Q: Which surface of the target does this binder cover? The target is glucosamine 6-phosphate N-acetyltransferase from Saccharomyces cerevisiae, and the design is an 88-residue minibinder.

Target sequence: SLPDGFYIRRMEEGDLEQVTETLKVLTTVGTITPESFSKLIKYWNEATVWNDNEDKKIMQYNPMVIVDKRTETVAATGNIIIERKIIHELGLCGHIEDIAVNSKYQGQGLGKLLIDQLVTIGFDYGCYKIILDCDEKNVKFYEKCGFSNAGVEMQIRK

Starting binder sequence: MKVKVTKTYSYGFLAKDEDGKTVVEEETVTLDVESESADIDDILDAAAEVAEEQAERLRKEDPDAGEQLARAGKRMVRQLRKELERAR

Predicted starting complex, target first:
């Protein structure tokens, strides 16, 4: 469970500034307007994965934040994306993306806690596996989260 | 002049379904806010009061849900200020 001073919730349009600041620890974020961020949040909130049980909605995008209760500061952000596949009898695969911990909050175990929650979401949605890609320097971190090395990432850039 | 604002907002959280499985759920809240003036600060004070009243009523029956609603209401008020200032 989360430490007493933190809670987890879904990312919202009001999180633009803090989430983009947090994501800069990973890579280039660029400039994102409030209008374009609101459109992204709306799109994410409306996207579902097909599910025969209409009473149990599966969200395709699950952007989550860990928030410091005292300051309402976003301390960590991450996403799990749910994919319906043909293999594994029309199985679900979870894709963890864009994990970042705010530099002021590093060293407190929040990264692992966030990953654990995202994994729980994925498996409780019924995913048969959950995958991610990471730099070699982060392999041991994700192994402590229960992941194992399953191969290499291949990319073509524009 | 009196101003009436209807604000609908949503917030998402982790919950458990009937089988004990974790799901991401969303609550949608509608506030009907009446302010005595068109001043942004007056509108926001009225919105905060209505949001807090809703959260307090829920807290009496479900303290954790009421706390979540209270926090969501405060976030909504901060976002509403930005929306009202952009509309000027």
């Amino acid at each position: 469970s989360l430490p007493d001073g933190f809670y987890i919730r879904r990312m919202e349009e009001g999180d633009l500034e803090q989430v983009t600041e947090t994501l800069k620890v990973l890579t280039t974020v660029g400039t994102i307007t409030p209008e374009s961020f609101s459109k992204l949040i709306k799109y994410w909130n409306e996207a579902t994965v097909w599910n025969d049980n209409e009473d149990k909605k599966i969200m395709q995008y699950n952007p989550m934040v860990i928030v410091d209760k005292r300051t309402e500061t976003v301390a960590a952000t991450g996403n799990i994306i749910i994919e319906r596949k043909i293999i594994h009898e029309l199985g679900l695969c979870g894709h963890i993306e864009d994990i970042a911990v705010n530099s002021k909050y590093q060293g407190q175990g929040l990264g692992k806690l966030l990953i654990d929650q995202l994994v729980t979401i994925g498996f409780d949605y019924g995913c048969y596996k959950i995958i991610l890609d990471c730099d070699e320097k982060n392999v041991k971190f994700y192994e402590k989260c229960g992941f194992s090395n399953a191969g290499v990432e291949m990319q073509i850039r524009k | 002049m009196k101003v009436k604002v209807t604000k609908t907002y949503s917030y998402g959280f982790l919950a458990k379904d009937e089988d004990g499985k974790t799901v991401v759920e969303e609550e949608t809240v509608t506030l009907d806010v009446e302010s005595e003036s068109a001043d942004i600060d007056d509108i926001l004070d009225a919105a905060a009061e209505v949001a807090e009243e809703q959260a307090e009523r829920l807290r009496k029956e479900d303290p954790d849900a009421g706390e979540q609603l209270a926090r969501a209401g405060k976030r909504m008020v901060r976002q509403l200020r930005k929306e009202l200032e952009r509309a000027r």

A: It covers a target strand running from Y7 to R10 and the surface to either side. The backbone of binder G12 hydrogen bonds to that of target R10, while binder L14 rests among target I8, M64, Q117 and I121. Charged target residues, including E12, E13, K56 and D124, border the site. Every structure and outcome here comes from computation, with no affinity measured.

Q: The first trial is D19E. What does a longer acidic side chain do there?

A: D19, in a binder loop, forms a salt bridge with target K56. Predicted binding is about the same with glutamate, so the starting design remains the running best. E19 keeps the bridge, suggesting that either length can deliver the charge.

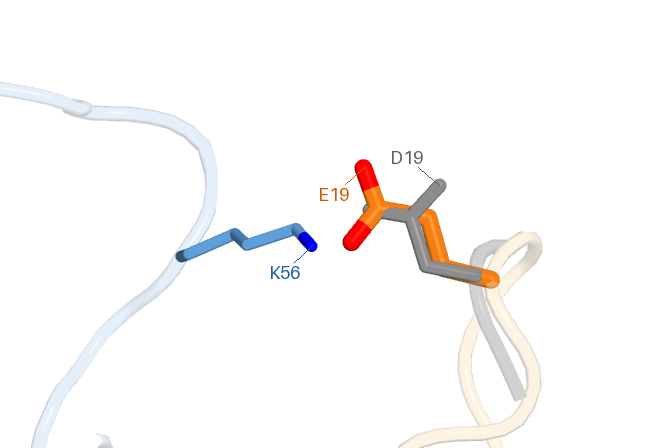
D19E beside target K56, with the old side chain gray, the new one orange and target residues blue. Here and below, any dashes link polar atoms that lie close in one sampled model; only those that persist from model to model count as bonds in the text.

Q: What happens with G12Y+Q79I?

A: G12, on the binder's first strand, makes the backbone bond to target R10, and Q79, on its second helix, only grazes target E13 and G14. The pair leaves predicted binding essentially unchanged and is not kept. Y12 lies against target R10 and N45, and I79 against E13 and G14. The backbone bond disappears, which may offset the added packing.

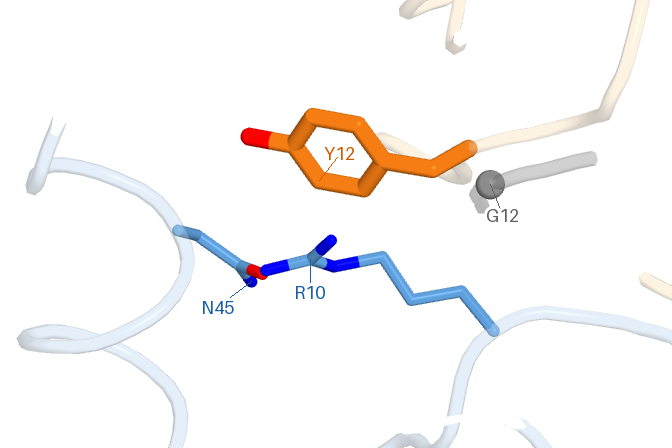
G12Y with target R10 and N45.

Q: How does L14Q fare?

A: L14 reaches from the first strand to target I8, M64, Q117 and I121. The mutant is predicted to bind worse and is dropped. It has no reliable placement on the target, but a polar amide probably suits this largely hydrophobic patch poorly.

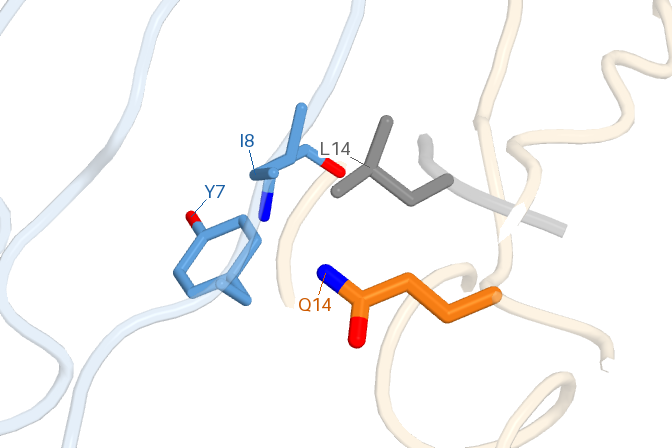
L14Q with target Y7 and I8, the old binder overlaid on the new pose.

Q: And S10N+Q79S?

A: Both original residues make only glancing contact, binder S10 with target E12 and binder Q79 with target E13 and G14. Predicted binding is far weaker, so neither mutation stays. No dependable pose emerges, and such light contacts do not explain the loss.

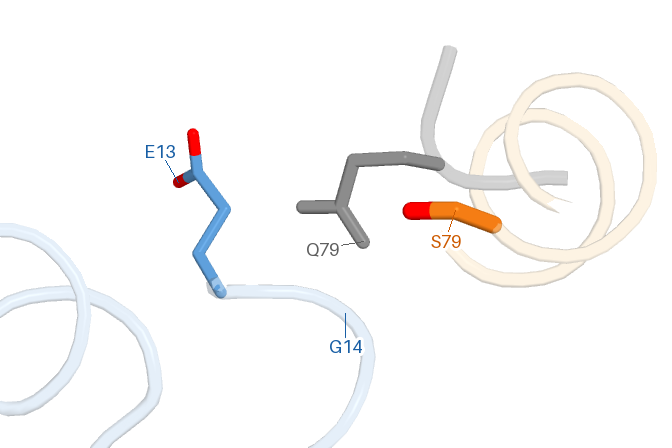
Q79S with target E13 and G14.

Q: What comes of G12F+Q79R?

A: Again binder G12 starts out bonded to target R10, with binder Q79 brushing target E13 and G14. Predicted binding holds about level, and the running best stands. F12 meets target R10 and N45, and R79 forms salt bridges with target E12 and E13. These gains may be balanced by losses, including the backbone bond and the bridge from binder D17 to target K56.

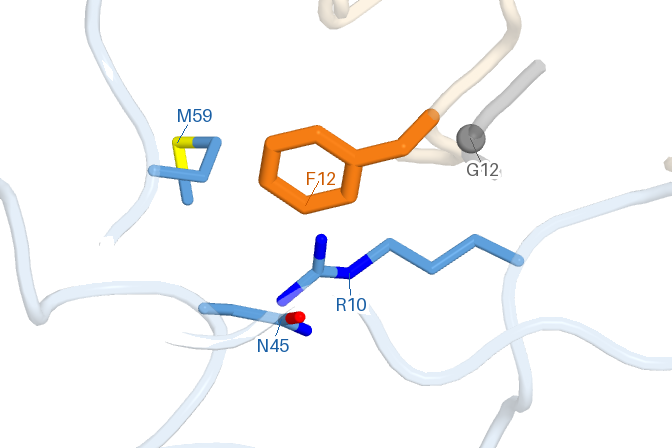
G12F with target R10, N45 and M59.

Q: What about R59K?

A: R59, on the binder's first helix, has no lasting contact with the target. The mutant is predicted to bind about as well and is set aside. Lysine makes no steady contact either and preserves the charge, which probably explains the indifference.

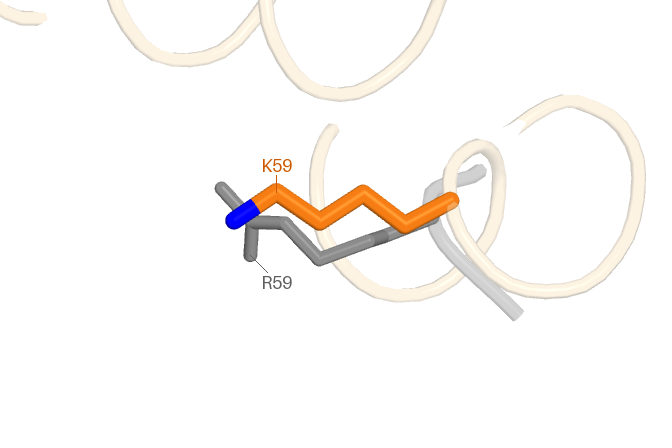
R59K, with no target residue near enough to draw.

Q: How does S10D+E26L turn out?

A: Binder S10 skims target E12, and E26, on the binder's second strand, skims target N45. Predicted binding is far stronger, and this becomes the running best. D10 hydrogen bonds to target N45, while L26 packs against that same residue. A hydrogen bond acceptor and a nonpolar neighbor may suit this spot together, though their shares cannot be separated.

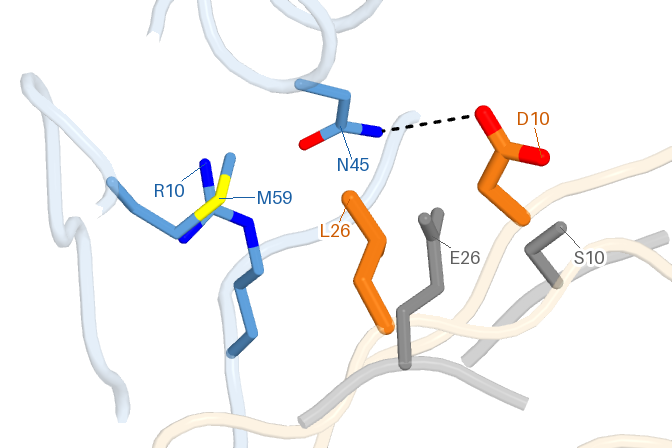
S10D+E26L with target R10, N45 and M59.

Q: On that background, what does F13D+L14W do?

A: Binder F13 lightly touches target R9 and R10, while binder L14 sits against target I8, M64 and I121. The pair is predicted to impair binding severely and is discarded. The pose is uncertain. Tryptophan may be too bulky for the patch, or aspartate may unsettle the binder's strand.

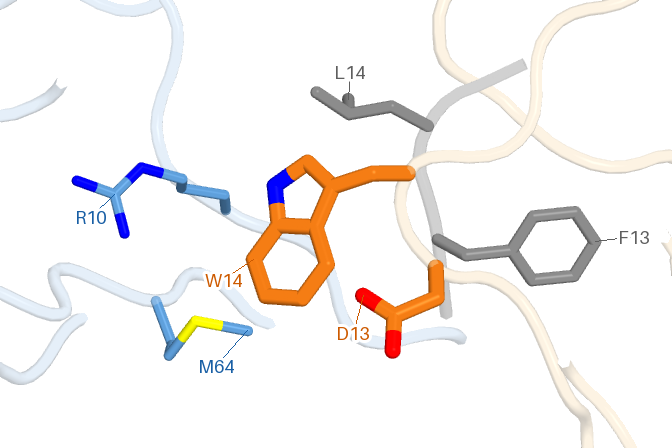
F13D+L14W with target R10 and M64, the old binder superimposed on the new pose.

Q: What is the effect of R86W?

A: In the running best, R86 on the second helix leans on target P34. Predicted binding hardly moves, so arginine stays. W86 has no steady target contact, suggesting that the touch on P34 is dispensable. Elsewhere, binder K7 gains a salt bridge to target E13, and binder Y9 gains a hydrogen bond and packing with target E12.

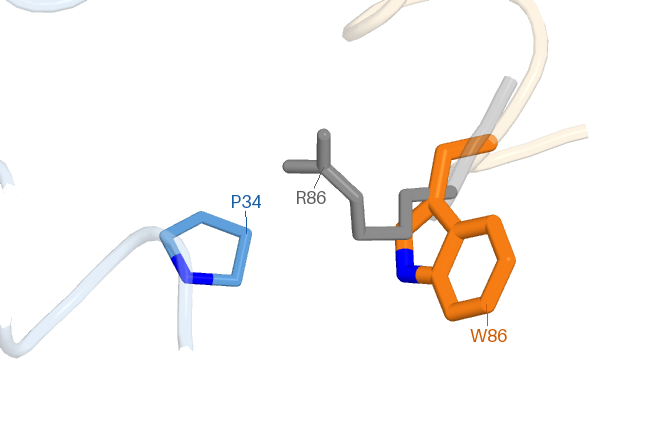
R86W with target P34.

Q: And D17Q+V24L?

A: Binder D17 pairs with target K56, and binder V24 contacts target I121. This design is predicted to bind far worse and is not carried forward. It cannot be placed with confidence. Removing the charge or crowding the hydrophobic patch could each be responsible.

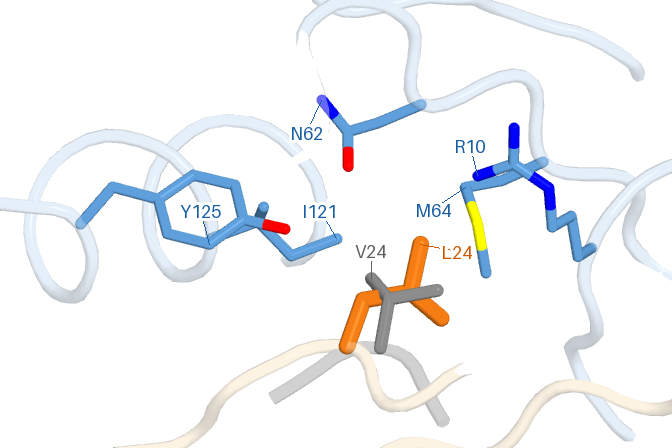
V24L with target R10, N62, M64, I121 and Y125.

Q: How does L14I compare with the running best?

A: The binder's leucine touches target I8, M64 and I121. Predicted binding is similar with isoleucine, and L14 is retained. I14 still reaches target M64 and I121, and the same binder K7 and Y9 contacts appear. Alongside the glutamine and tryptophan trials, this suggests that the patch prefers a medium-sized hydrophobic side chain, with some freedom in shape.

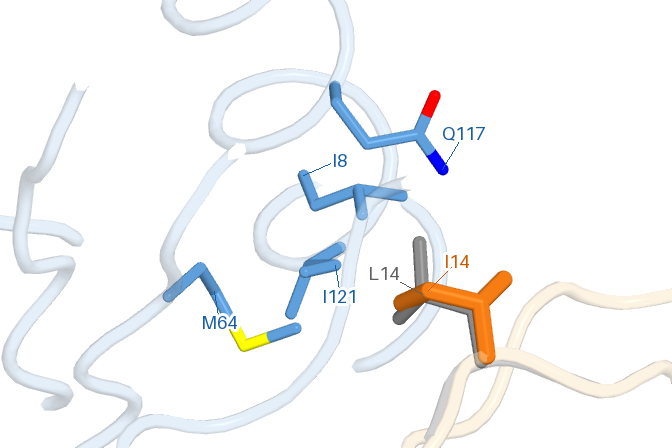
L14I with target I8, M64, Q117 and I121.

Q: What does Q54L do?

A: Q54, on the binder's first helix, makes no consistent target contact. The mutation is predicted to improve binding and joins the running best. L54 is also off the interface, though leucine might stabilize the helix. Binder K7 and Y9 engage target E13 and E12, but they did so in neutral trials too, so the contacts leave the gain unexplained.

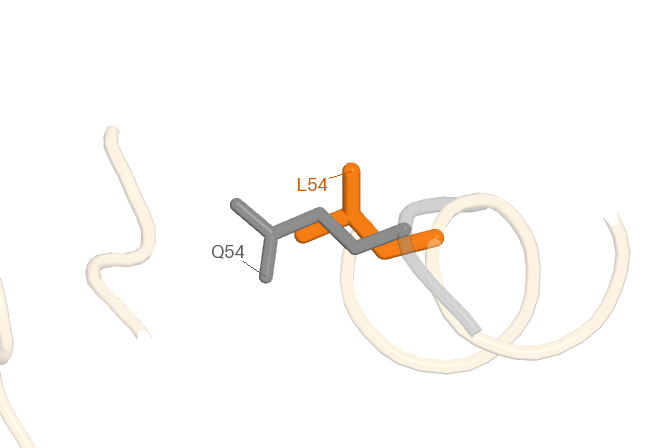
Q54L, with no target residue within drawing range.

Q: What about R75N+Q79N?

A: Binder R75 hydrogen bonds to target Y7, forms a salt bridge with target E12 and lies against target R9 despite their like charges. Binder Q79 now rests on target E13. Predicted binding is much weaker, and the pair is rejected. No trustworthy pose results. Asparagine is probably too short to reproduce these contacts and lacks arginine's charge, but neither mutation is isolated.

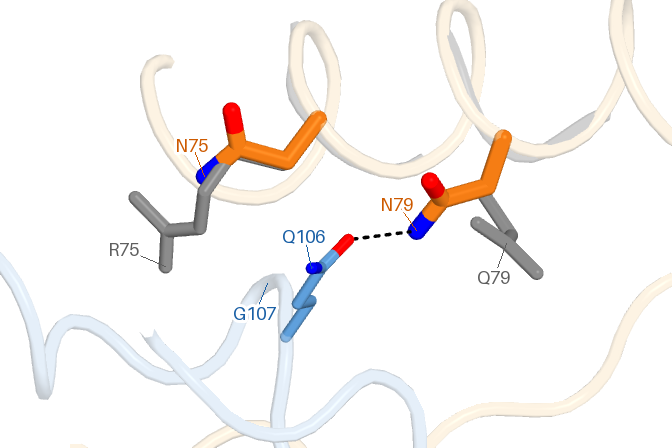
R75N+Q79N with target Q106 and G107, the old binder overlaid on the new pose.

Q: How does K2T+L44A fare?

A: Neither K2, in a binder loop, nor L44, on its first helix, steadily touches the target. The design is predicted to bind slightly better, so both mutations enter the running best. The new residues make no steady contact either, and binder R71 stops packing against target K69. Nothing there accounts for the small gain.

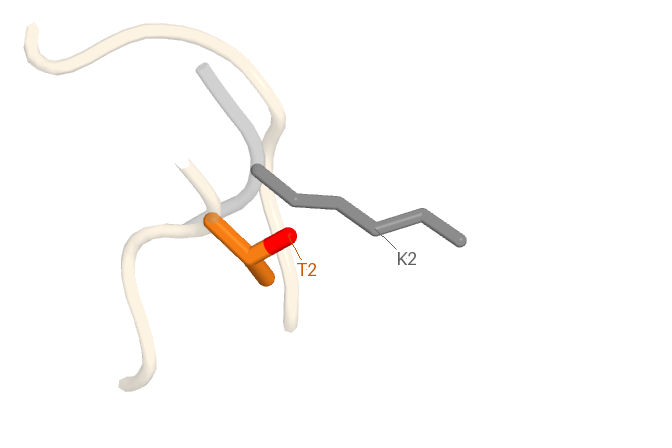
K2T, with no target residue close enough to show.

Q: What happens with D10S+T22L?

A: Binder D10 by now only brushes target E12 and N45, while binder T22 hydrogen bonds to target D124 through both backbone and side chain. Predicted binding is weaker, so D10 and T22 stay. S10 remains marginal. L22 keeps the backbone bond and meets target T120 and I121, but has no hydroxyl for D124. That loss may matter, as may the reversal at position 10.

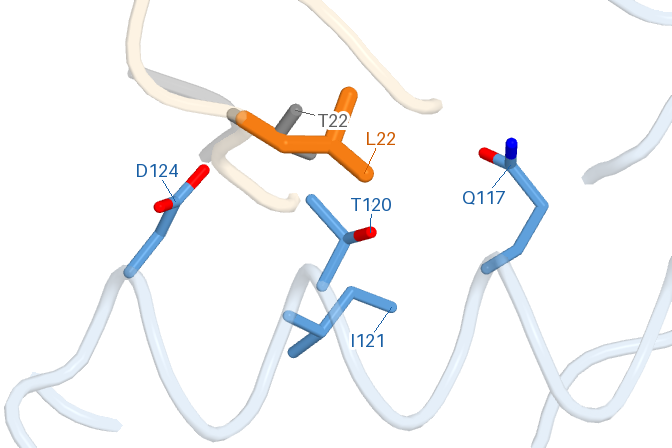
T22L with target Q117, T120, I121 and D124.

Q: And K21R+L26Q?

A: Binder K21 lies against target D124, and binder L26 now nestles among target R10, N45 and M59. The pair is predicted to impair binding and is left behind. R21 keeps its contact but comes close to the like charge of target K56. Q26 hydrogen bonds to target R10 and the N45 backbone but loses M59. Either repulsion or lost hydrophobic contact could outweigh the new bonds.

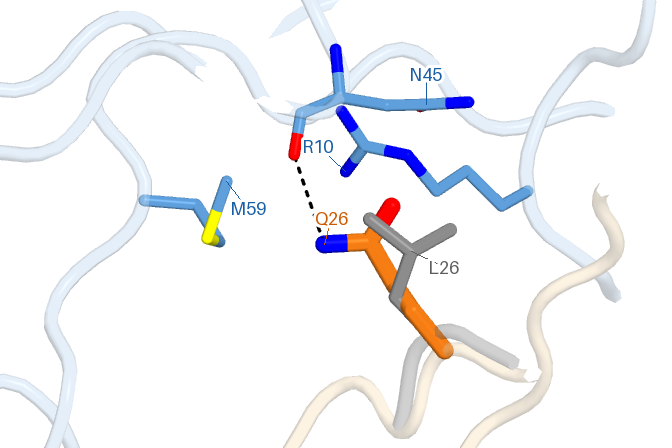
L26Q with target R10, N45 and M59.

Q: What comes of G12Y+R75W?

A: Binder G12 has its backbone bond to target R10, and binder R75 engages target Y7, R9 and E12. Predicted binding is far weaker, leaving the running best in place. The new contacts cannot be assigned reliably. Since G12Y was tolerated earlier, suspicion falls on losing the arginine, although that earlier trial had a different background and partner mutation.

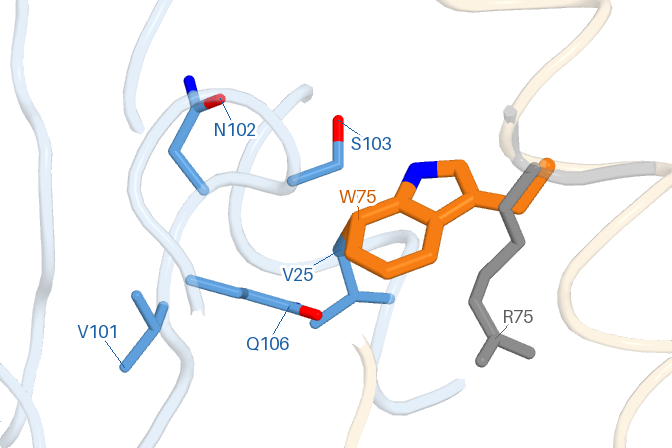
R75W with target V25, V101, N102, S103 and Q106, the old binder superimposed on the new pose.

Q: What is the effect of R71K?

A: R71, on the binder's second helix, lies against target Y7. With lysine the design is predicted to bind far worse, so arginine remains. No convincing pose is found. As the charge is preserved, the likely difference is arginine's reach or its flat guanidinium group, which suits an aromatic ring.

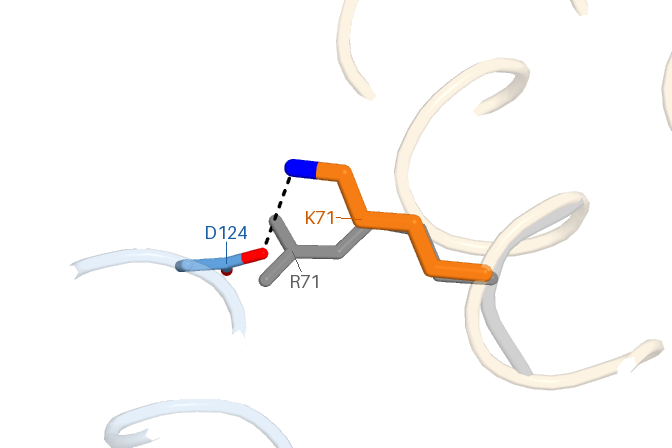
R71K with target D124, the old binder overlaid on the new pose.

Q: How does Q79K turn out?

A: Binder Q79 rests on target E13. Predicted binding is weaker with lysine, and the mutation is not adopted. K79 forms a salt bridge with target E13, but binder K7 loses its own, and binder Y9 lets go of target E12. The new bridge may simply displace existing contacts. Arginine was tolerated here alongside G12F, before the running best had those contacts.

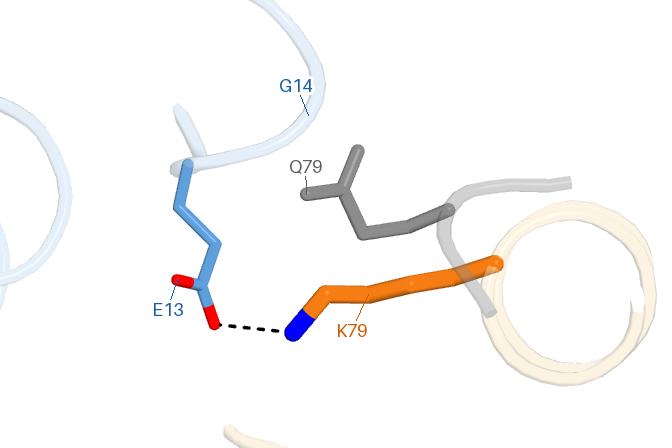
Q79K with target E13 and G14.

Q: Which design is best overall?

A: It carries K2T+S10D+E26L+L44A+Q54L. Its predicted binding is far stronger than that of the starting design, with moderate confidence in the modelled interface.

Final binder sequence: MTVKVTKTYDYGFLAKDEDGKTVVELETVTLDVESESADIDDIADAAAEVAEELAERLRKEDPDAGEQLARAGKRMVRQLRKELERAR

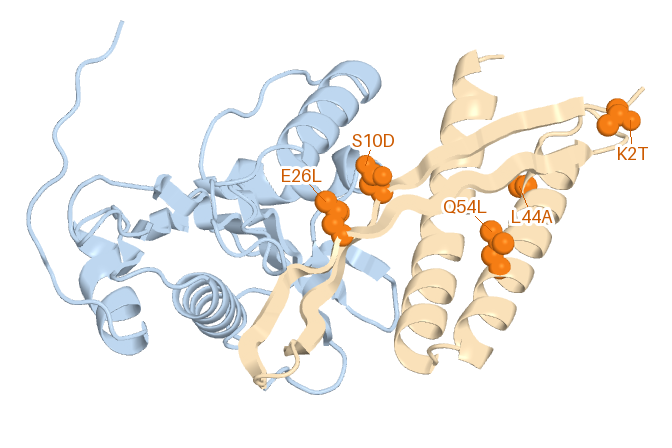
The whole final complex, with the target pale blue, the binder pale orange and side chains that differ from the start as orange spheres.

Q: What does this target want from a binder?

A: Along the binder's strands, the predictions favor leucine or isoleucine at position 14 for target M64 and I121, with V24 alongside. They favor D10 and L26 together near target N45, the leucine also reaching target R10 and M59. The best design keeps binder T22 bonded to target D124 and acidic residues at binder positions 17 and 19 facing target K56. Binder G12 supplies a backbone bond, though aromatic replacements are tolerated in some combinations.

On the second helix, they favor arginine at 71 against target Y7 and, on the evidence of paired mutations, arginine at 75 for target Y7, R9 and E12. Glutamine is preferred to lysine at 79 once binder K7 and Y9 engage target E13 and E12. Away from the interface, binder L54 is favored, as is T2 with A44 to a slight degree.

They disfavor glutamine at binder position 14 and lysine at 71. Less specifically, they disfavor the combinations that put tryptophan at 14, remove the charge at 17, take the hydroxyl from 22, put glutamine at 26 or replace R75. An added salt bridge or hydrogen bond does not ensure stronger predicted binding, especially when an existing contact is lost with it.